# Shaping a minibinder against a fungal Prp3-type domain

The target was a small nuclear ribonucleoprotein Prp3 C-terminal domain-containing protein from the fungal family Gloeophyllaceae, and the sequence used may be just one domain of it. The binding site spanned strands, loops and helices, mixing hydrophobic side chains with polar and positively charged ones.

Target sequence: MPPADLRAVLFFHHISNRAKIRSLHQLTVEHSLRGYLKLGKPAVLVCQGEESDVDEYLKKVKSMRWQQARVEVKDHVASDAAAHIPANLRGLEEVATLSELTQRLRLLGSDWERWFKRGMGFGPR

The binder was a helical miniprotein of 87 residues.

Starting sequence: MARSSKSLEELARRVIRLYREAAREGDEYALFAMIRHELRDLSEEELVEFFEIMRRRRGDGEAAKILDIFADYFEGAVEEARRRRRR

Predicted starting complex, target first:
Amino acid sequence: MPPADLRAVLFFHHISNRAKIRSLHQLTVEHSLRGYLKLGKPAVLVCQGEESDVDEYLKKVKSMRWQQARVEVKDHVASDAAAHIPANLRGLEEVATLSELTQRLRLLGSDWERWFKRGMGFGPR
Amino acid sequence: MARSSKSLEELARRVIRLYREAAREGDEYALFAMIRHELRDLSEEELVEFFEIMRRRRGDGEAAKILDIFADYFEGAVEEARRRRRR
């Protein structure tokens, strides 16, 4: 059986610099990851991929200069999870709001939504 | 390392300002994320005092809304502070 994917949520104080945005997109593709990115203040990135790719990606992203950046949660996607971020979504898809990001994760399944909300410290709503 | 009550009052004002700004944008989850970020380094005792400051300001309306958003977080912080006092 293939090893389970790793998934992670990154929080950034803000992202508005075009060169950094291009770097995030390129790094995500280079590591064969898929995910979502909400820009602005705050910025949040959700990604998924093979464990070594995600770990290398996170190391490279954290080495960039940010006012504040942190990994809120990182764990393996359960082997019995109903869905993964779509395979046809390569790299990052930008979303306008965290509400939209949460909705995209809800469409993947309640496990993804609960995981994201737990990582971000959101309460039930 | 306890923050002064004056410093926590300033934080409360900043959090209310963040709420007003974010409400205009209509992204409640972004608001929650930024407010949680602002509070992340407070000790449990400082969180309890911060939320008491917010309760005293609840006639403001925005303070009441912020307290509602953070209900579970606040309850967890108080419970943890009570556990620490029993040790």

All structures and outcomes here came from computation, and none was measured in an experiment. Each design was made from the running best and compared with it, beginning with the starting sequence.

## Design 1: E44D

The first substitution shortened Glu44, in the binder's third helix, which had no lasting contact with the target. The design ranked worse, and its position on the target could not be modelled with confidence. The contacts offered no explanation, and the starting sequence stayed in place.

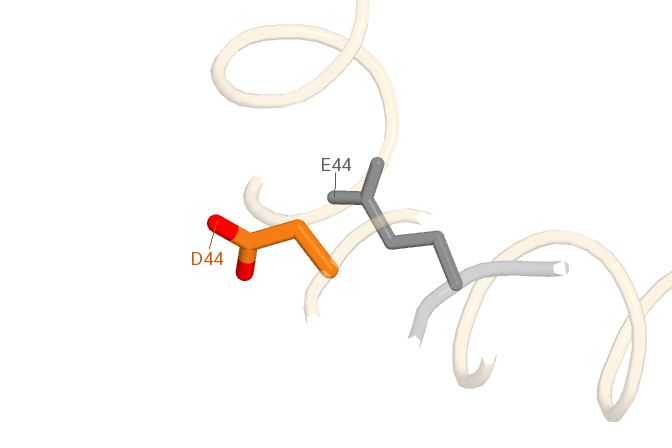
E44D, with no target residue near enough to draw; in the close-ups, the old side chain is gray, the new one orange and target residues blue. Here and below, any dashes link polar atoms that lie close in one sampled model; the discussion ignores those that don't recur across predictions.

## Design 2: D72E

D72E lengthened an acidic side chain in the binder's fourth helix, where Asp72 made no regular contact with the target. The ranking was about the same. Glu72 also stayed clear, although its neighbor Tyr73 now met the target's Gly123. The substitution was not kept.

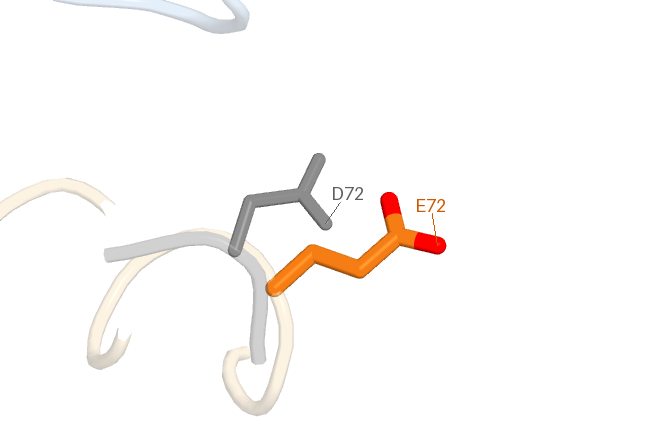
D72E, with the old binder overlaid on the new pose and no target residue within drawing range.

## Design 3: F32P, M34R, H37Q and R40N

These substitutions all fell in the binder's second helix. Phe32 rested on the target's Gly121 and Phe122, and Met34 on Lys41 and Pro42. His37 lay against Phe11 and Gln68 and hydrogen-bonded to Arg70, while the binder's Arg40 sat near that same positive charge.

The result was a poorer predicted binder with no reliable pose, and it was discarded. Proline may have disrupted the helix, or the new arginine may have been repelled by the target's Lys41, but no single cause could be isolated.

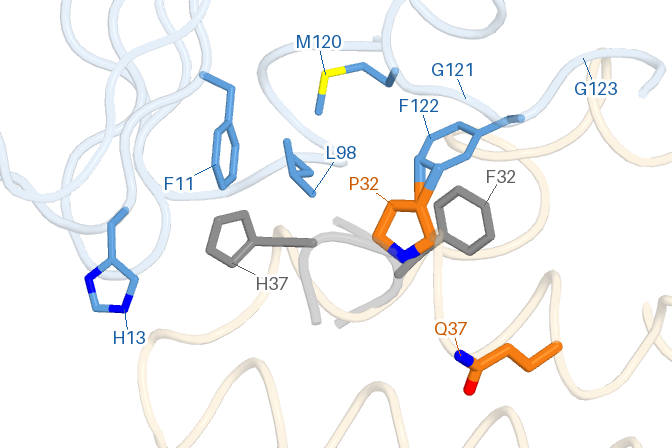
F32P and H37Q, shown with target residues including Phe11, His13, Gly121 and Phe122.

## Design 4: A30S, F32Y, R36Y and H37R

In the same binder helix, Ala30 touched the target's Leu98, and Phe32 covered Gly121 and Phe122. Arg36 lay along Met120 and Gly121, hydrogen-bonding to the Met120 backbone, and His37 met Phe11, Gln68 and Arg70.

This design was predicted to bind more weakly and was dropped. Its placement was uncertain. Possibly tyrosine could not reproduce Arg36's backbone bond, or arginine at 37 put too much positive charge beside the target's Arg70.

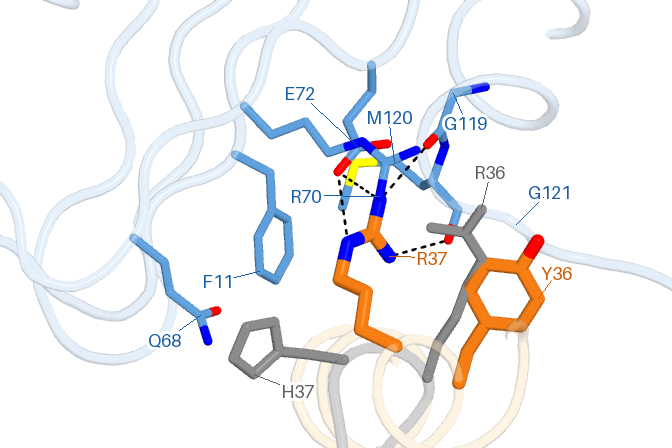
H37R and R36Y, with target residues including Phe11, Gln68, Arg70 and Met120.

## Design 5: D27H and A33M

Asp27, in the loop before the binder's second helix, sat against the target's Thr97 and Leu98. It hydrogen-bonded to the backbone of Leu98 and Ser99 and to the Ser99 side chain. Ala33, in the helix itself, touched the target's Phe122.

The pair ranked worse, gave no dependable pose and was set aside. A small carboxylate suits the exposed backbone NH groups at the start of a helix, and histidine may have been a poor substitute. Methionine could also have crowded Phe122.

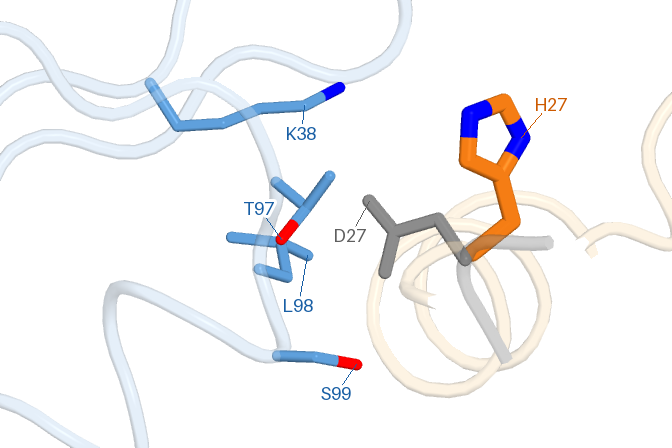
D27H overlaid on the earlier design's pose, beside the target's Lys38, Thr97, Leu98 and Ser99.

## Design 6: A22L

A22L put a larger hydrophobic side chain in the binder's first helix, where Ala22 had no consistent contact with the target. This design was predicted to bind far more tightly and became the running best.

Leu22 only grazed the target's Lys41, which hardly explained so large a gain. It may instead have filled space between the binder's helices and steadied the binding face.

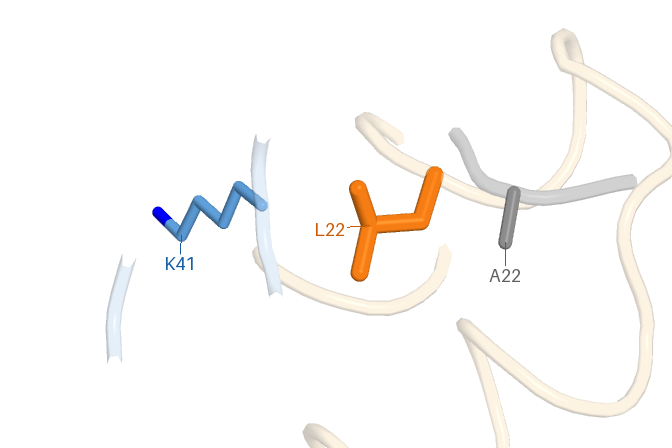
A22L beside the target's Lys41.

## Design 7: R40L

In the running best, the binder's Arg40 hydrogen-bonded to the target's Gln68 while lying near the like charge of Arg70. Replacing it with leucine gave a poorer predicted binder, so arginine stayed.

Leu40 nestled against Arg70, and the repulsion between the binder's Arg36 and Arg70 disappeared too. But leucine could not bond to Gln68, and the binder's His37 lost its hydrogen bonds to Gln68 and Arg70. That polar network was probably worth more than the relief from repulsion.

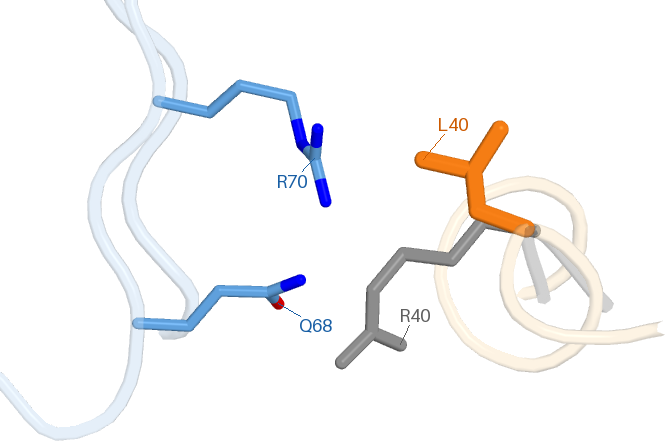
R40L with the target's Gln68 and Arg70.

## Design 8: E44D

E44D was now made with Leu22 present, and the binder's Glu44 still had no stable contact with the target. The design ranked about level and was not carried forward.

Asp44 formed a salt bridge with the target's terminal Arg125, and the binder's Leu47, Asp72 and Tyr73 picked up contacts with Pro124 or Arg125. Meanwhile, the binder's Arg40 lost its bond to Gln68. These changes may have cancelled, or contacts with a chain end may have counted for little.

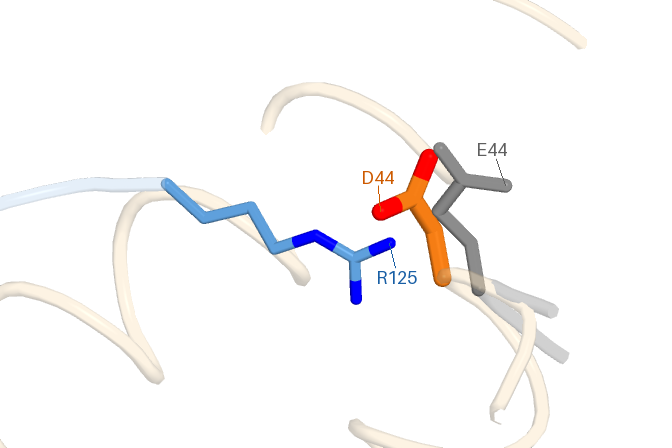
E44D with the target's Arg125.

## Design 9: H37N and F74M

The binder's His37 pressed against the target's Phe11 and Gln68 and hydrogen-bonded to Gln68 and Arg70. Phe74, in the binder's fourth helix, was not part of the interface. With both replaced, the design ranked better and took over as the running best.

Asn37 kept the Phe11 contact and the hydrogen bonds, while Met74 stayed off the target. The binder's Ala33 lost touch with Phe122, and Arg40 lost its bond to Gln68. A compact amide may have suited this polar spot, though methionine could have helped within the binder's fold.

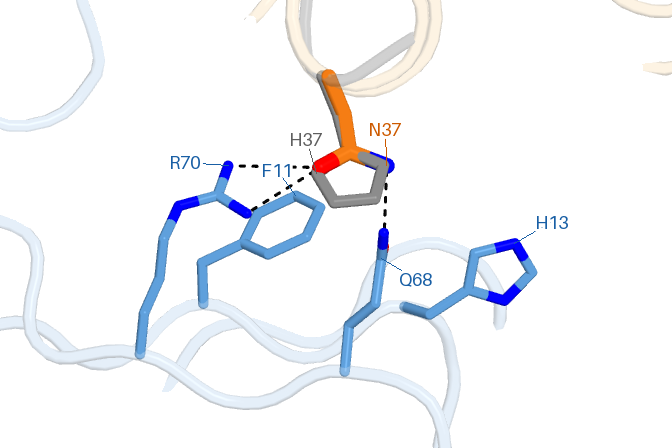
H37N among the target's Phe11, His13, Gln68 and Arg70.

## Design 10: L18H, E21R, D27L and N37E

In the binder's first helix, Leu18 brushed the target's Lys41, and Glu21 formed a salt bridge with it. Asp27 met Thr97 and Leu98 and bonded to the Leu98 backbone, and Asn37 engaged Phe11, Gln68 and Arg70.

Predicted binding was far weaker, no convincing pose emerged, and the design was rejected. Arginine at 21 would turn attraction to Lys41 into repulsion, and a leucine side chain at 27 could not accept a hydrogen bond. Either might have contributed, as might the other substitutions.

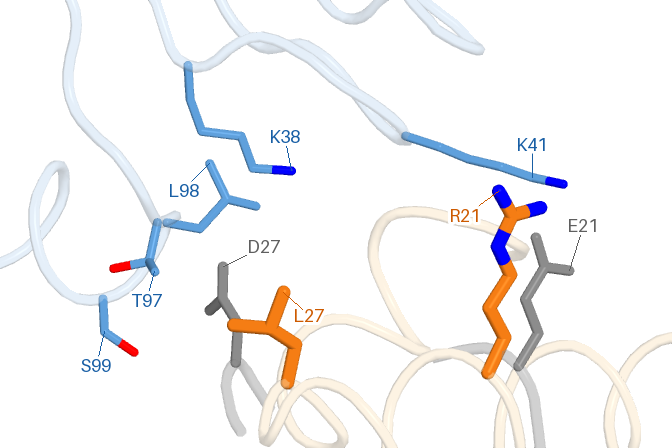
D27L and E21R overlaid on the earlier design's pose, with target residues including Lys41, Thr97 and Leu98.

## Design 11: Y29Q, M34Q, R36T and N37V

The binder's Tyr29 lay against the target's Leu98, Ser99, Lys117 and Phe122, and hydrogen-bonded to Lys117. Met34 fitted among Phe11, His13, Lys41 and Pro42. Arg36, near Arg70, lay along Met120 and Gly121 and bonded to the Met120 backbone. Asn37 touched Phe11 and bonded to Gln68 and Arg70.

This was a far poorer predicted binder, with an unresolved placement, and it went no further. The likely trouble was polar glutamines at largely hydrophobic contacts, combined with lost hydrogen bonding at 36 and 37.

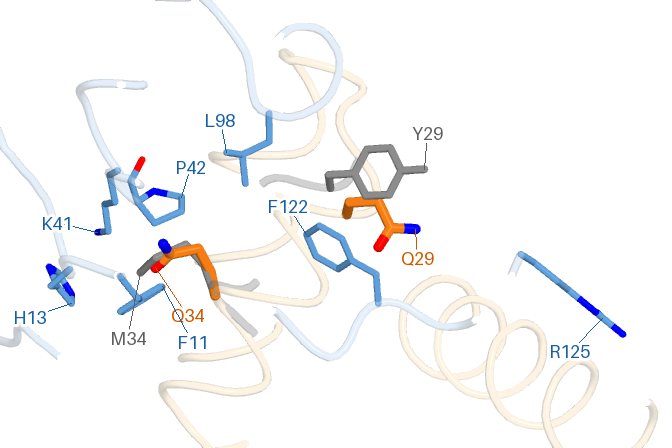
Y29Q and M34Q overlaid on the earlier design's pose, with target residues including Phe11, Pro42, Leu98 and Phe122.

## Design 12: Y73D

Y73D exchanged an aromatic ring for a negative charge in the binder's fourth helix, where Tyr73 had no persistent target contact. The ranking was essentially unchanged, and so the running best stood. Asp73 likewise stayed off the target, while the binder's Ala33 regained contact with Phe122.

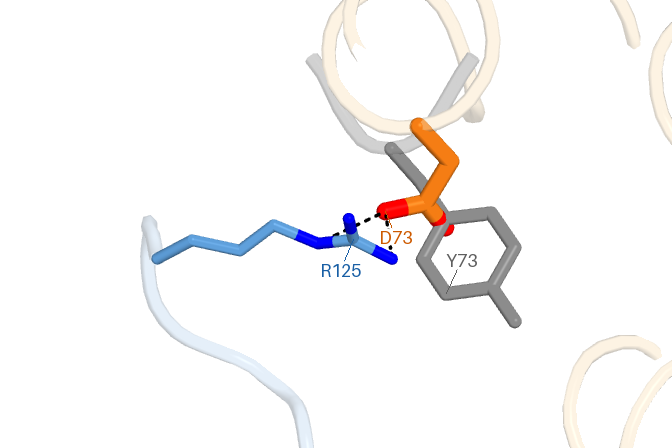
Y73D with the target's Arg125.

## Design 13: Y29L, F32K, Y73D and G76R

The binder's Tyr29 touched the target's Leu98, Ser99 and Phe122 and hydrogen-bonded to Lys117, and Phe32 lay over Gly121 and Phe122. Tyr73 and Gly76, in the fourth helix, were outside the interface. The combination was predicted to bind more tightly, and all its substitutions entered the running best.

Leu29 sat against Leu98 and Phe122, giving up the Lys117 bond, and Lys32 kept contact with Phe122. The binder's Ala33 returned to Phe122, and Arg36 now bonded to the Gly121 backbone, clear of Arg70. Asp73 and Arg76 remained off the target.

Leucine may have fitted the hydrophobic patch more neatly, and arginine may have stabilized its helix better than glycine. Y73D alone had made little difference, but the other effects could not be separated.

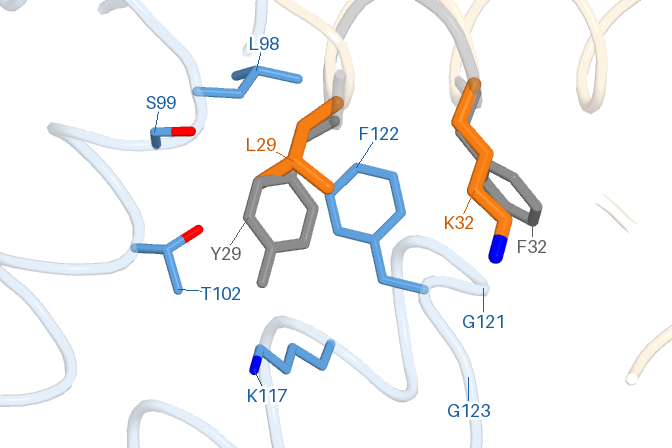
Y29L and F32K, with target residues including Leu98, Lys117, Gly121 and Phe122.

## Design 14: A30G

A30G removed the methyl group with which the binder's Ala30 touched the target's Pro42 and Leu98. Predicted binding stayed about the same, and alanine was retained. Gly30 only skimmed those residues, suggesting that the methyl added little.

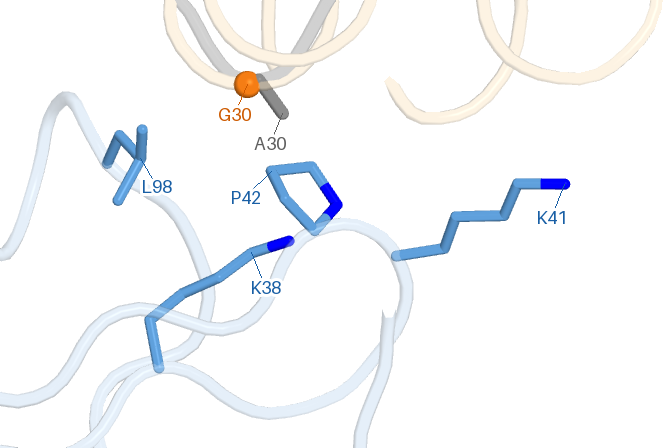
A30G with the target's Lys38, Lys41, Pro42 and Leu98.

## Design 15: L29M and R40S

The binder's Leu29 lay against the target's Leu98 and Phe122, and Arg40 remained near Arg70. The design with methionine and serine ranked worse and was not adopted.

Met29 preserved leucine's contacts and reached Thr102, the binder's Asp27 regained contact with Leu98, and Ser40 fell short of the target. Once again, removing Arg40 accompanied a decline, although the more flexible methionine could have been responsible.

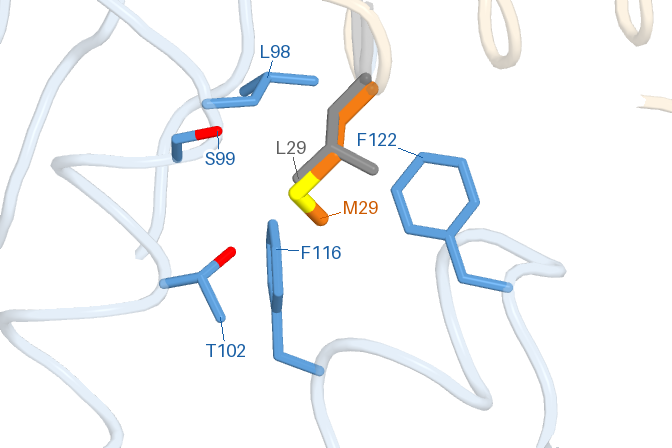
L29M with target residues including Leu98, Thr102 and Phe122.

## Design 16: D27W

D27W placed a bulky aromatic ring in the binder's loop, where Asp27 touched the target's Thr97 and hydrogen-bonded to the Leu98 backbone. The design was predicted to bind far more weakly, could not be placed reliably and was dropped.

This substitution tested position 27 alone. Like histidine and leucine before it, tryptophan lacked the small carboxylate that probably anchored the loop to the target's backbone.

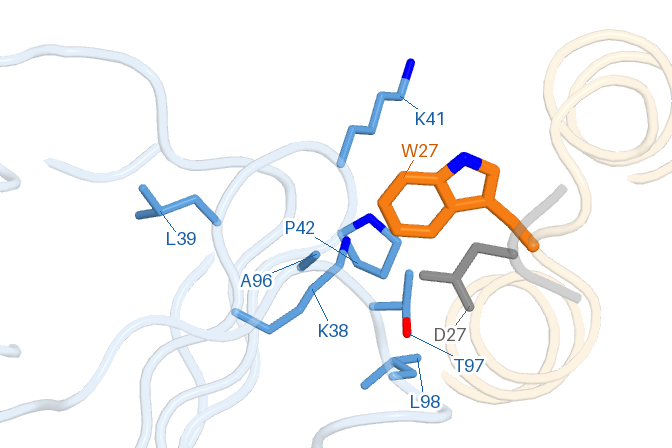
D27W with target residues including Lys38, Lys41, Thr97 and Leu98.

## What this target wanted from a binder

The overall best was design 13, carrying A22L, Y29L, F32K, H37N, Y73D, F74M and G76R. It ranked far better than the start, and its interface was predicted with confidence.

Final sequence: MARSSKSLEELARRVIRLYRELAREGDELALKAMIRNELRDLSEEELVEFFEIMRRRRGDGEAAKILDIFADDMERAVEEARRRRRR

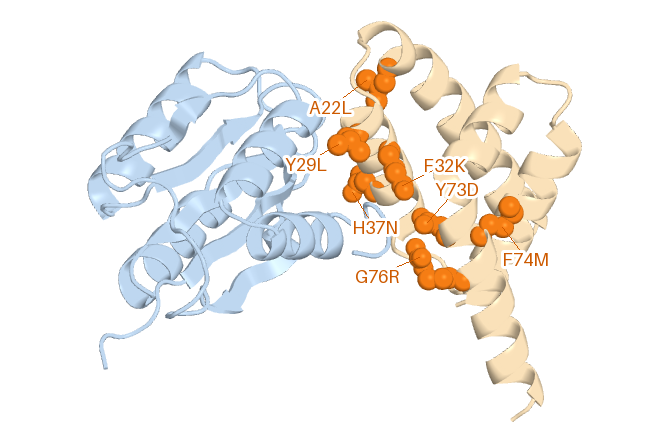
The whole final complex, with the target pale blue, the binder pale orange and side chains that differ from the start as orange spheres.

The predictions favored an interface carried by the binder's second helix and the loop before it. They favored aspartate at 27 for the target's Leu98 backbone, leucine at 29 against Leu98 and Phe122, and methionine at 34 among Phe11, His13, Lys41 and Pro42. Small residues served at 30 and 33, and lysine could replace the ring at 32.

The favored polar contacts joined the binder's Glu21 to the target's Lys41, Arg36 to the Gly121 backbone, and a compact Asn37 to Gln68 and Arg70. Apart from position 27, most of these preferences rested on grouped substitutions and so remained tentative. Leucine at 22 gave the largest predicted gain while scarcely reaching the target.

The predictions argued against bulky or hydrophobic residues at 27, against replacing several contacts of the second helix at once, and against removing Arg40 merely because it lay near a like charge.